# Substitutions in a nanobody against a Streptomyces transposase

A tryptophan on a strand of the target, a putative transposase from Streptomyces, offers a binder both a broad aromatic ring and a hydrogen-bonding partner. The site around it includes a second strand tryptophan, several loop residues and helices bearing leucines and isoleucines. The binder is a nanobody, with its residues numbered sequentially along the chain.

Target sequence: MRHIAAQQAGLLRGLLPAPVGQAPAHLASLFPTIVVESAARLPVPGITFWANHRWHIHVREDDSADERAFTVLHQLKHIIDHPIRRVTTAFSDADWDALAKHFACLALARELTAASA

Starting nanobody: QVQLVESGGGMVQPGGSLRLSCAASGFFIIFYGMSWVRRAPGKGPEWVSVIYVIGDFTSYADSVEGRFTISRDNAKNTLYLQMNSLKPEDTALYYCARHPLSPDLWGPGYWGQGTQVTVSS

Co-folded model of the target and the binder:
């Protein structure tokens, strides 16, 4: 599972504009069924839900650009993996969450590694 | 633009083999579940096989299990269906389909034009 997540993260990192903090704005071109919006007074960094034939990702508007980008990428991985989570019980919720965090870290860490080179 | 282009169909005798290919463009297959769906003459669409975003998870219709193998090449953005021990009842138009990311996995979101497979003695 982690090998595919790393390939997915690497592909996204290559497609997203480097260090602009605009990752949520480009997500709609790659995933037209996903809508990202900022939400005031959100008690958690982000929530994801299905409505009106779209995945909605709401991110806490007071978080930094880097925190919002991480939240979007973390939630995106849950959306991507949602179909397979329904057909297997081999992995716990914690395993899926760890995978999503790993994916989000990899998608962001490539930017820092490129800058240091 | 999402496009799926199937190829590799043809006529084959019972017991023969074919390999179908599906070239994807406008999206990256590594992010999506992908399926083969077929439509036999006079019948509605039938799910043949699915491969999920994590490539070790595959499933097959009972009628093809053990004979067909779904695979993907994420670098080439291409989906495959290896069909062995073909039977006359496998005769159909075969479609490549991209699953929507929706929680409802009922039916594919996008599909190609299809490639015809004909198995006859």

Every structure and outcome here reflects a computational prediction of the interface, not a laboratory measurement.

Of the nanobody's three binding loops, CDR1 starts against the target's N-terminal helix and target F31, CDR2 mainly against I80 to T88, and CDR3 against W50, W55 and nearby helical residues. Each candidate is made from the incumbent, the best design so far, and its substitutions are carried forward only if it ranks higher. All substitutions are in the binder.

## F28->R + Y32->F + F57->L + P103->K

Binder F28 lies against target L11 and L15, Y32 against target F31, and F57 against target I84 and T88. Binder P103 meets target W50, W55 and H82, and its backbone hydrogen-bonds to R86. With these substitutions, the candidate is predicted to be a far poorer binder than the incumbent. No reliable pose emerges. Placing two positive charges on largely nonpolar surfaces is a plausible cause, though neither is tested alone.

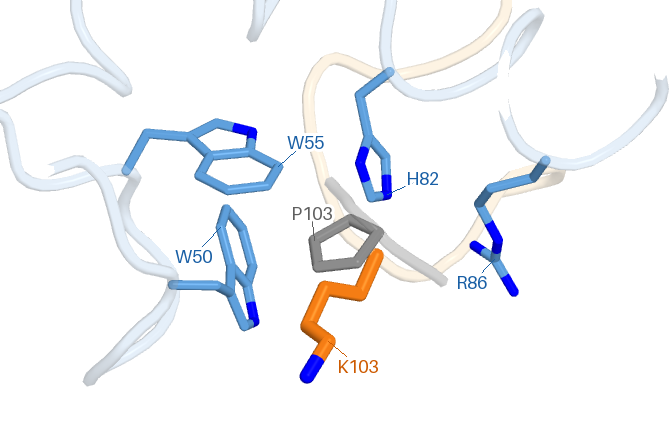
P103->K, with the old side chain in gray, the new one in orange, and target W50, W55, H82 and R86 in blue. Throughout, dashed lines are the polar contacts of just the one model drawn; only those that persist from model to model count as bonds in the text.

## F31->I + Y32->F + V53->R + I54->L

Binder F31 reaches target Q8, L11, L12, F31 and I80, and binder Y32 also meets target F31. In CDR2, V53 rests on target I80, and I54 on target M1, I84 and W96. Predicted binding is greatly weakened relative to the incumbent. The candidate cannot be placed with confidence. Losing a well-surrounded ring and bringing arginine to a hydrophobic contact may both contribute.

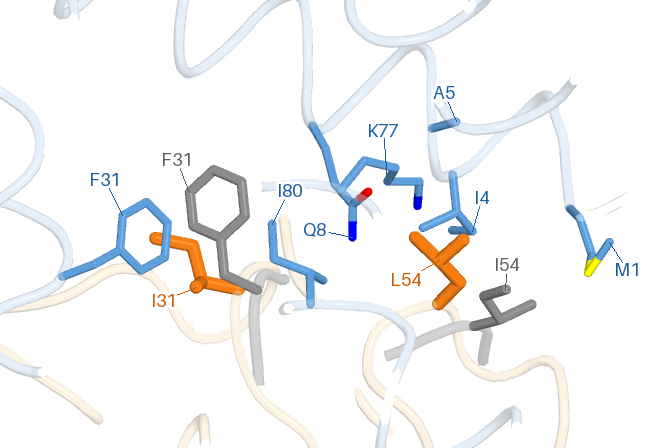
F31->I + I54->L, overlaid on the incumbent's pose, near target M1, Q8, F31 and I80.

## F57->D + P103->G

Binder F57 covers target I84 and T88, while P103 sits against the target's strand tryptophans. Were the binder to take on both substitutions, the expected result would be a loss of binding. The new contacts are uncertain. Aspartate replaces a nonpolar ring with a charge, and glycine gives up proline's packing surface and rigidity, so either could be responsible.

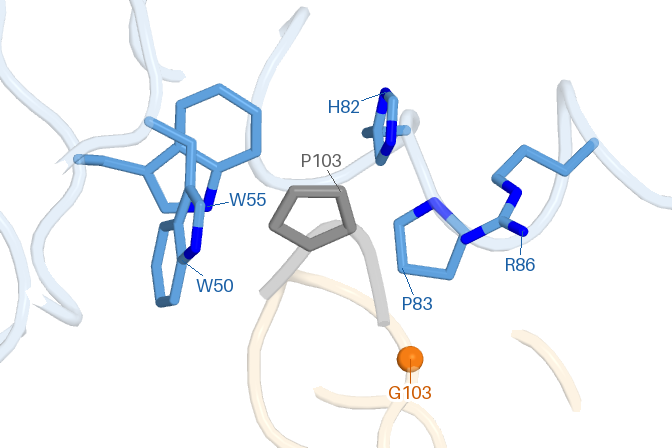
P103->G, overlaid on the incumbent's pose, with target W50, W55, H82, P83 and R86.

## Y32->D + Y52->H + G55->R + L101->Q

Binder Y32 contacts target F31, Y52 spans target P83, I84 and V87, and G55 grazes target I4. Binder L101 meets target F31 and I79, with a backbone hydrogen bond to target W55. Against the incumbent, this set is predicted to leave a much poorer binder. No dependable pose is found. Making two partners of target F31 polar may remove useful hydrophobic packing.

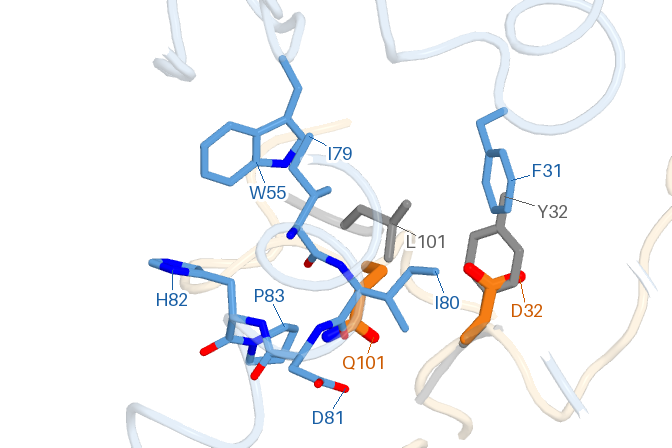
L101->Q + Y32->D, overlaid on the incumbent's pose, near target F31, W55, I79 and I80.

## I30->T + V53->I + P103->E + D104->S

Binder I30 lies along target Q7 and Q8, its backbone hydrogen-bonded to Q8, and V53 contacts target I80. Binder P103 faces the strand tryptophans, while D104 only brushes target R86. For this candidate, the modelled interface binds far worse, and its geometry is unresolved. Lysine, glycine and glutamate at binder position 103 all accompany losses, which suggests a role for proline without isolating it.

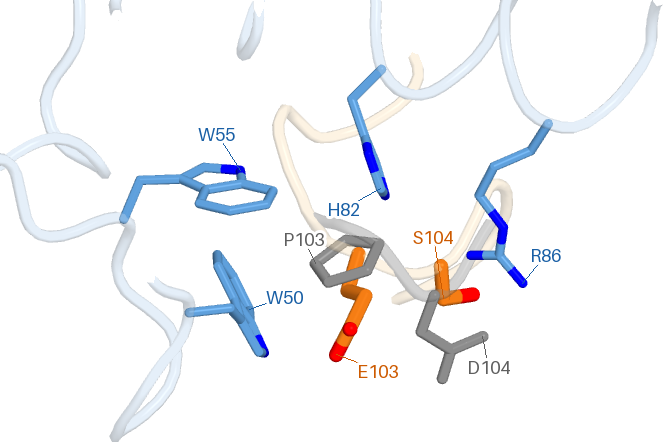
P103->E + D104->S beside target W50, W55, H82 and R86.

## G55->P

Binder G55, in CDR2, makes only glancing contact with target I4. With proline here, the candidate is predicted to be a better binder and becomes the incumbent. The new ring packs against target I4. The gain may come from this added nonpolar contact, from restraining a flexible loop in a suitable shape, or from both.

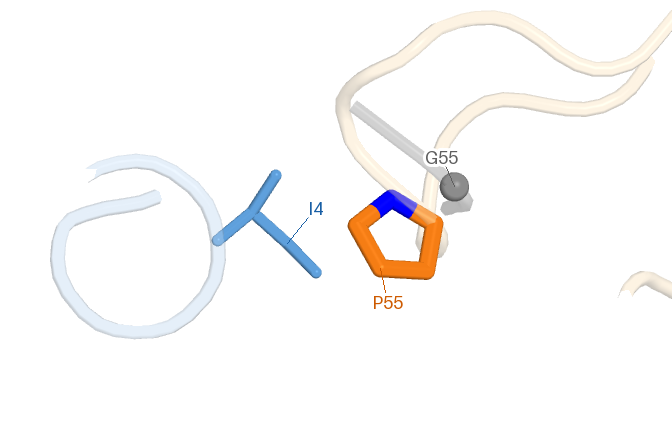
G55->P beside target I4.

## F28->N

Binder F28, in CDR1, covers L11 and L15 on the target's N-terminal helix. Computed binding is sharply weakened relative to the incumbent, and no trustworthy pose results. Because this substitution stands alone, the loss belongs to position 28. The two leucines probably need a large nonpolar face, and their side chains offer no hydrogen bonds to asparagine's amide.

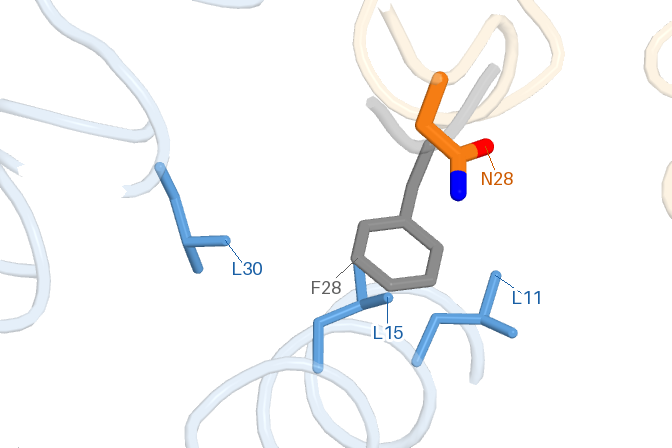
F28->N with target L11, L15 and L30.

## P55->N

Binder P55 rests against target I4. Were it to become asparagine, the predicted result would be a loss of binding. The asparagine contacts target M1 instead. Proline thus outranks both glycine and asparagine here, consistent with a preference for a compact nonpolar residue that limits backbone motion.

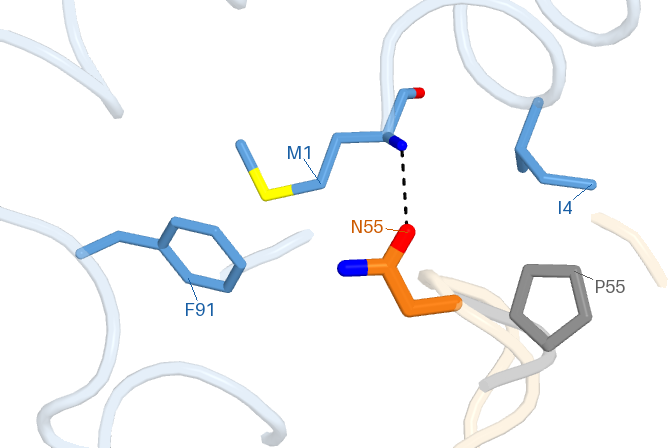
P55->N with target M1, I4 and F91.

## Y52->W + L105->P

In the incumbent, CDR2 residue Y52 contacts target I84 and V87, while CDR3 residue L105 has no consistent partner. This pair is predicted to leave a far better binder, and both substitutions are carried forward. Binder W52 settles on target P83, P105 meets target P83 and R86, and the binder's P103 backbone gains a hydrogen bond to target H82. Two loops now converge on target P83, where aromatic and proline rings plausibly pack well, but their separate contributions are unknown.

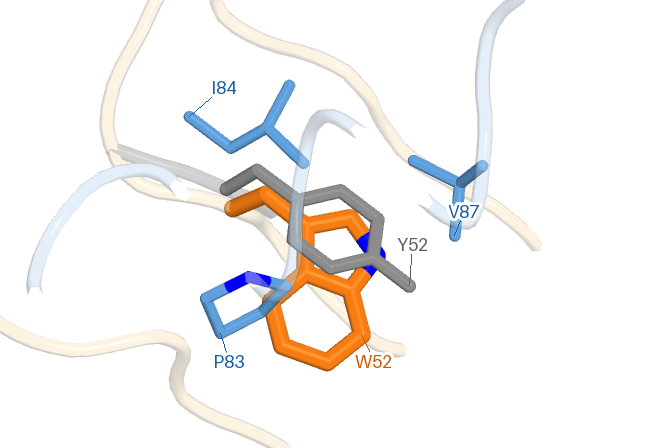
Y52->W with target P83, I84 and V87.

## Y32->L + I54->R + P55->L + D104->N

Binder I54 packs against target M1 and I84. Binder Y32 skims target L30 and F31, D104 skims target R86, and P55 has no stable contact in this incumbent. For this candidate, the interface is computed to bind far worse. Its placement is uncertain. Arginine in a hydrophobic position and the loss of proline's restraint on CDR2 are both reasonable suspects.

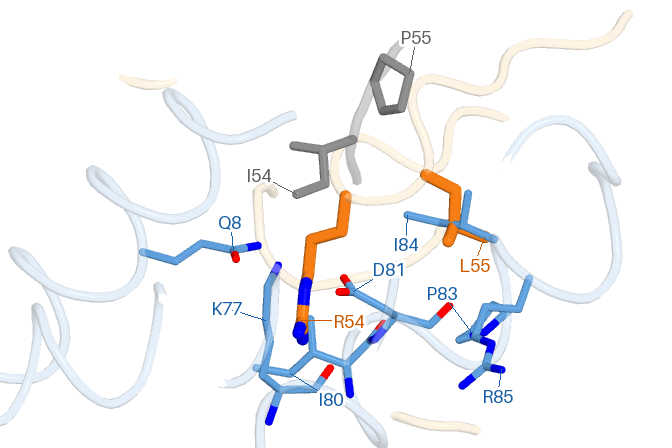
I54->R + P55->L, overlaid on the incumbent's pose, near target Q8, I80, D81 and I84.

## F28->Y + P100->E

Binder F28 lies on target L11 and L15, while P100 in CDR3 has no lasting target contact. With both substitutions, the candidate is expected to be a poorer binder than the incumbent. Tyrosine retains both leucines, and E100 grazes target P83. Binder I54 and P55 gain target A5 and F91 respectively, but V53 loses target I84 and P103 loses its bond to target H82. These mixed changes do not identify a cause.

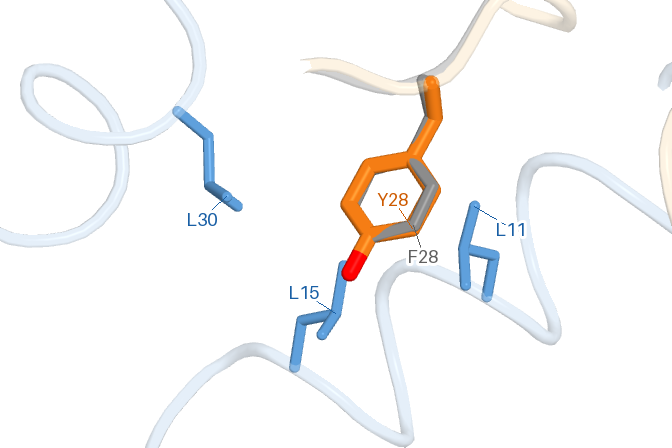
F28->Y with target L11, L15 and L30.

## F28->P + V53->T + F57->Y + P108->Y

Binder F28 covers target L11 and L15, V53 contacts target I84, and F57 spans target I84, T88 and F91. Binder P108 has no regular partner. Predicted binding is greatly weakened relative to the incumbent. Binder P28 keeps only target L11, T53 makes only faint contacts, and the bond to target H82 disappears. Binder Y57 hydrogen-bonds to target T88 but gives up I84 and F91. The new bond apparently cannot offset the lost hydrophobic packing.

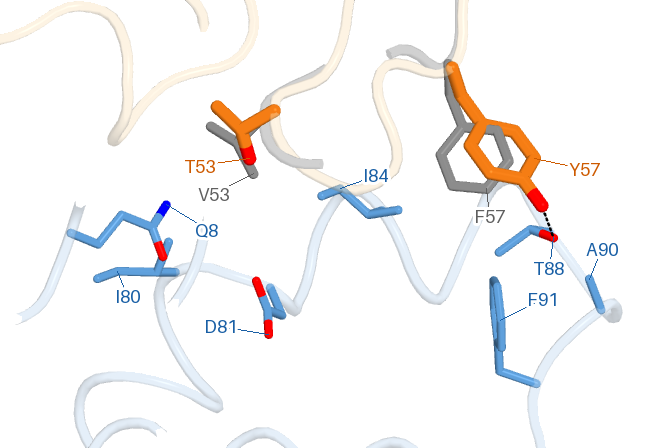
F57->Y + V53->T near target I80, I84, T88 and F91.

## I30->V + W52->P

Binder I30 lies along target Q7 and Q8, and W52 rests on target P83. Were the binder to adopt this pair, the predicted result would be a large loss of binding. No reliable pose is obtained. Proline is the more drastic change, removing the indole and a backbone hydrogen-bond donor, but the shorter valine could also contribute.

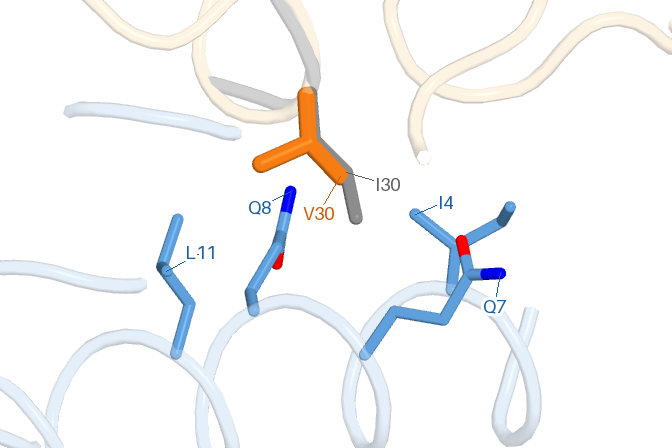
I30->V with target I4, Q7, Q8 and L11.

## F28->P + W52->Y + F57->L + P105->A

Binder F28 contacts target L11 and L15, and F57 contacts target I84, T88 and F91. Binder W52 and P105 share target P83, with P105 also reaching R86. Against the incumbent, these substitutions are predicted to leave a far poorer binder. The pose is unresolved. All four side chains shrink, which probably thins the packing across all three loops.

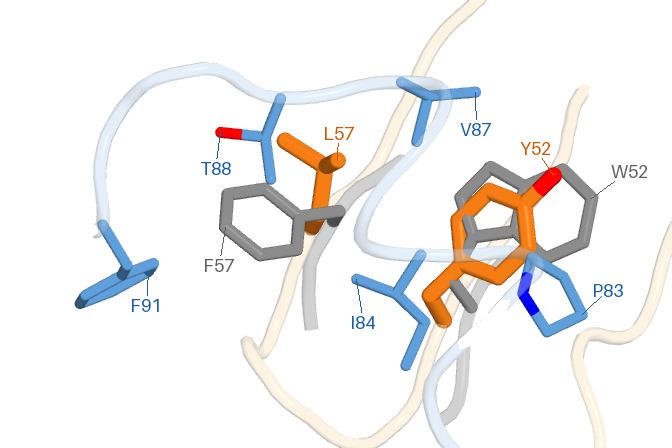
W52->Y + F57->L with target P83, I84, V87, T88 and F91.

## I30->H

Binder I30 packs along target Q7 and Q8 and hydrogen-bonds to Q8 through its backbone. For the histidine candidate, the modelled interface binds far worse, with no confidently defined contacts. Glutamines have nonpolar stems beneath their amides. Isoleucine may fit those stems and position the backbone in a way that a flat, polar imidazole cannot.

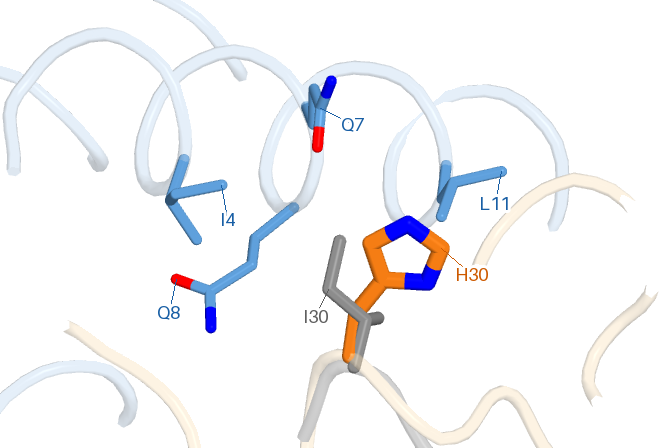
I30->H with target I4, Q7, Q8 and L11.

## W52->Y + P108->I

Binder W52 sits on target P83, while P108 makes no consistent contact. With these substitutions, the candidate is predicted to be a poorer binder than the incumbent. Tyrosine reaches target P83, I84 and V87, and I108 finds no stable partner. Binder V53 loses target I84, and P103 loses its bond to target H82. The result fits a preference for tryptophan's larger ring, although an indirect effect of position 108 is not excluded.

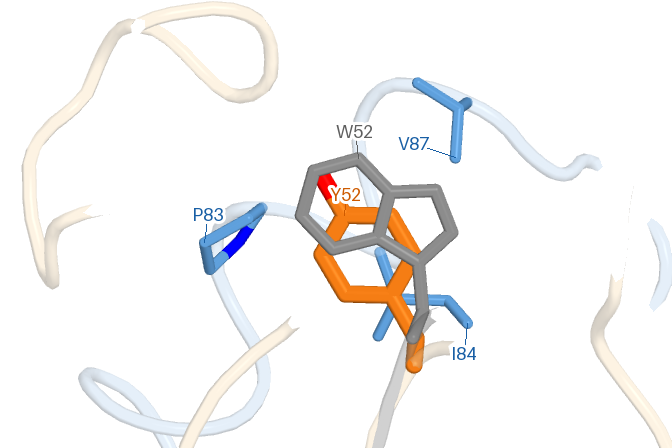
W52->Y with target P83, I84 and V87.

## F28->P + V53->P + F57->L + P105->S

Binder F28 covers target L11 and L15, and V53 meets target I84. Binder F57 spans target I84, T88 and F91, and P105 meets target P83 and R86. Computed binding is strongly weakened relative to the incumbent. Binder P53 retains target I84, but P28 keeps only L15, L57 keeps only T88, and S105 has no stable contact. Binder F31 loses target L11, and the bond to target H82 is lost. This widespread erosion probably outweighs new contacts from binder I30 to target I4 and from L101 to target I80.

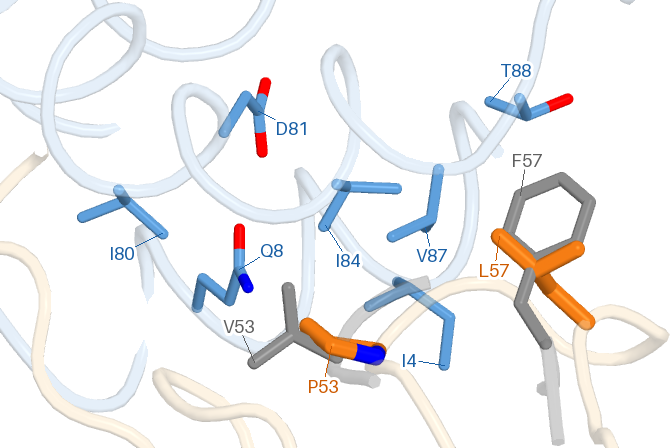
F57->L + V53->P near target I80, I84, V87 and T88.

## F31->M

Binder F31 sits among target Q8, L11, F31 and I80. Were it to become methionine, the expected result would be a loss of binding. Methionine keeps target Q8 and F31 and adds L12, but loses L11 and I80, while binder I30 gains target I4. Hydrophobicity alone seems insufficient, and the broad ring probably bridges the two target helices better than a flexible chain does.

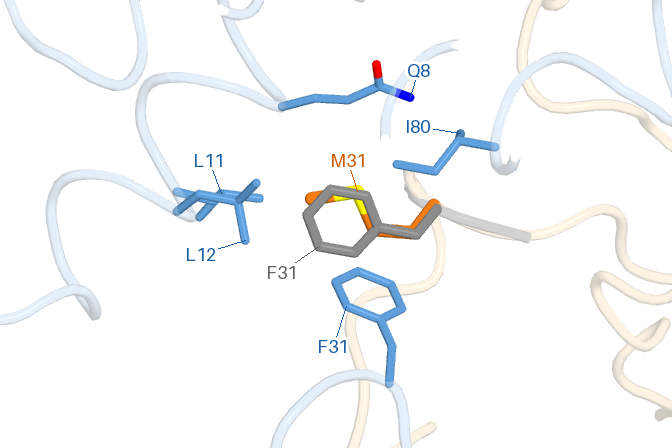
Binder F31->M with target Q8, L11, L12, F31 and I80.

## F28->Y + P100->E + G107->D + P108->I

Binder F28 lies against target L11 and L15, while CDR3 residues P100, G107 and P108 have no persistent target contacts. Against the incumbent, this set is predicted to leave a better binder, and all four substitutions are kept. Tyrosine retains both leucines, E100 brushes target P83, and P105 gains target V87, although P103 loses its bond to target H82.

Since F28->Y + P100->E alone ranks below the same incumbent, adding G107->D + P108->I makes the difference in this background. Neither new residue steadily touches the target, so direct contacts do not explain their effect. A change in the shape of CDR3 is one possibility.

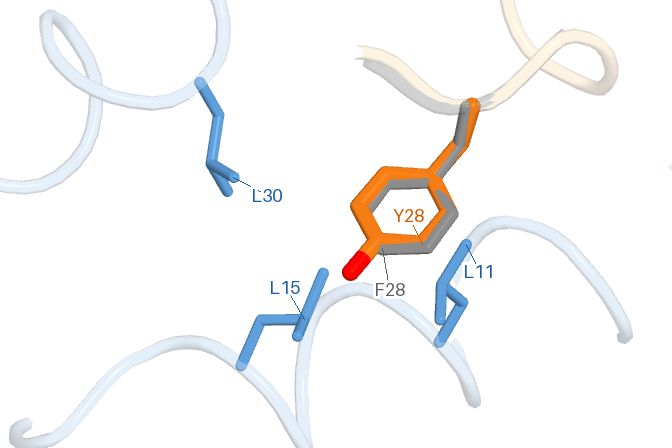
F28->Y beside target L11, L15 and L30.

## The resulting design

This last candidate is the best overall: QVQLVESGGGMVQPGGSLRLSCAASGFYIIFYGMSWVRRAPGKGPEWVSVIWVIPDFTSYADSVEGRFTISRDNAKNTLYLQMNSLKPEDTALYYCARHELSPDPWDIGYWGQGTQVTVSS

It carries F28->Y + Y52->W + G55->P + P100->E + L105->P + G107->D + P108->I. Its interface is confidently modelled, and it is predicted to bind far better than the starting nanobody.

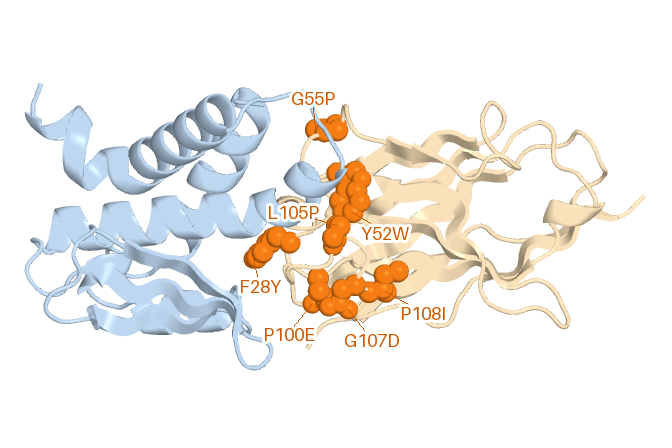
The final complex, with the target in pale blue, the binder in pale orange and the side chains that differ from the start as orange spheres.

## What the predictions favor

The predictions favor a largely hydrophobic interface spread over all three loops. In CDR1, single substitutions support an aromatic ring at position 28 over target L11 and L15, isoleucine at 30 along target Q7 and Q8, and phenylalanine at 31 between the target helices.

In CDR2, proline at 55 near target I4 also has direct support. Combined substitutions suggest tryptophan at 52 on target P83, aliphatic residues at 53 and 54 near target I80 and I84, and phenylalanine at 57 across target I84, T88 and F91.

In CDR3, the favored design keeps L101 and P103, which pack around target F31 and the strand tryptophans and make backbone hydrogen bonds to target W55 and R86. It adds P105 against target P83, R86 and V87. This evidence also comes from grouped substitutions, and loop positions without steady contacts can still shift the outcome.

The predictions disfavor shrinking the aromatic contacts, replacing the prolines at 55, 103 and 105, and putting charged or small polar side chains at the packing positions. The charges that the best design gains lie at 100 and 107, where there is little or no contact with the target.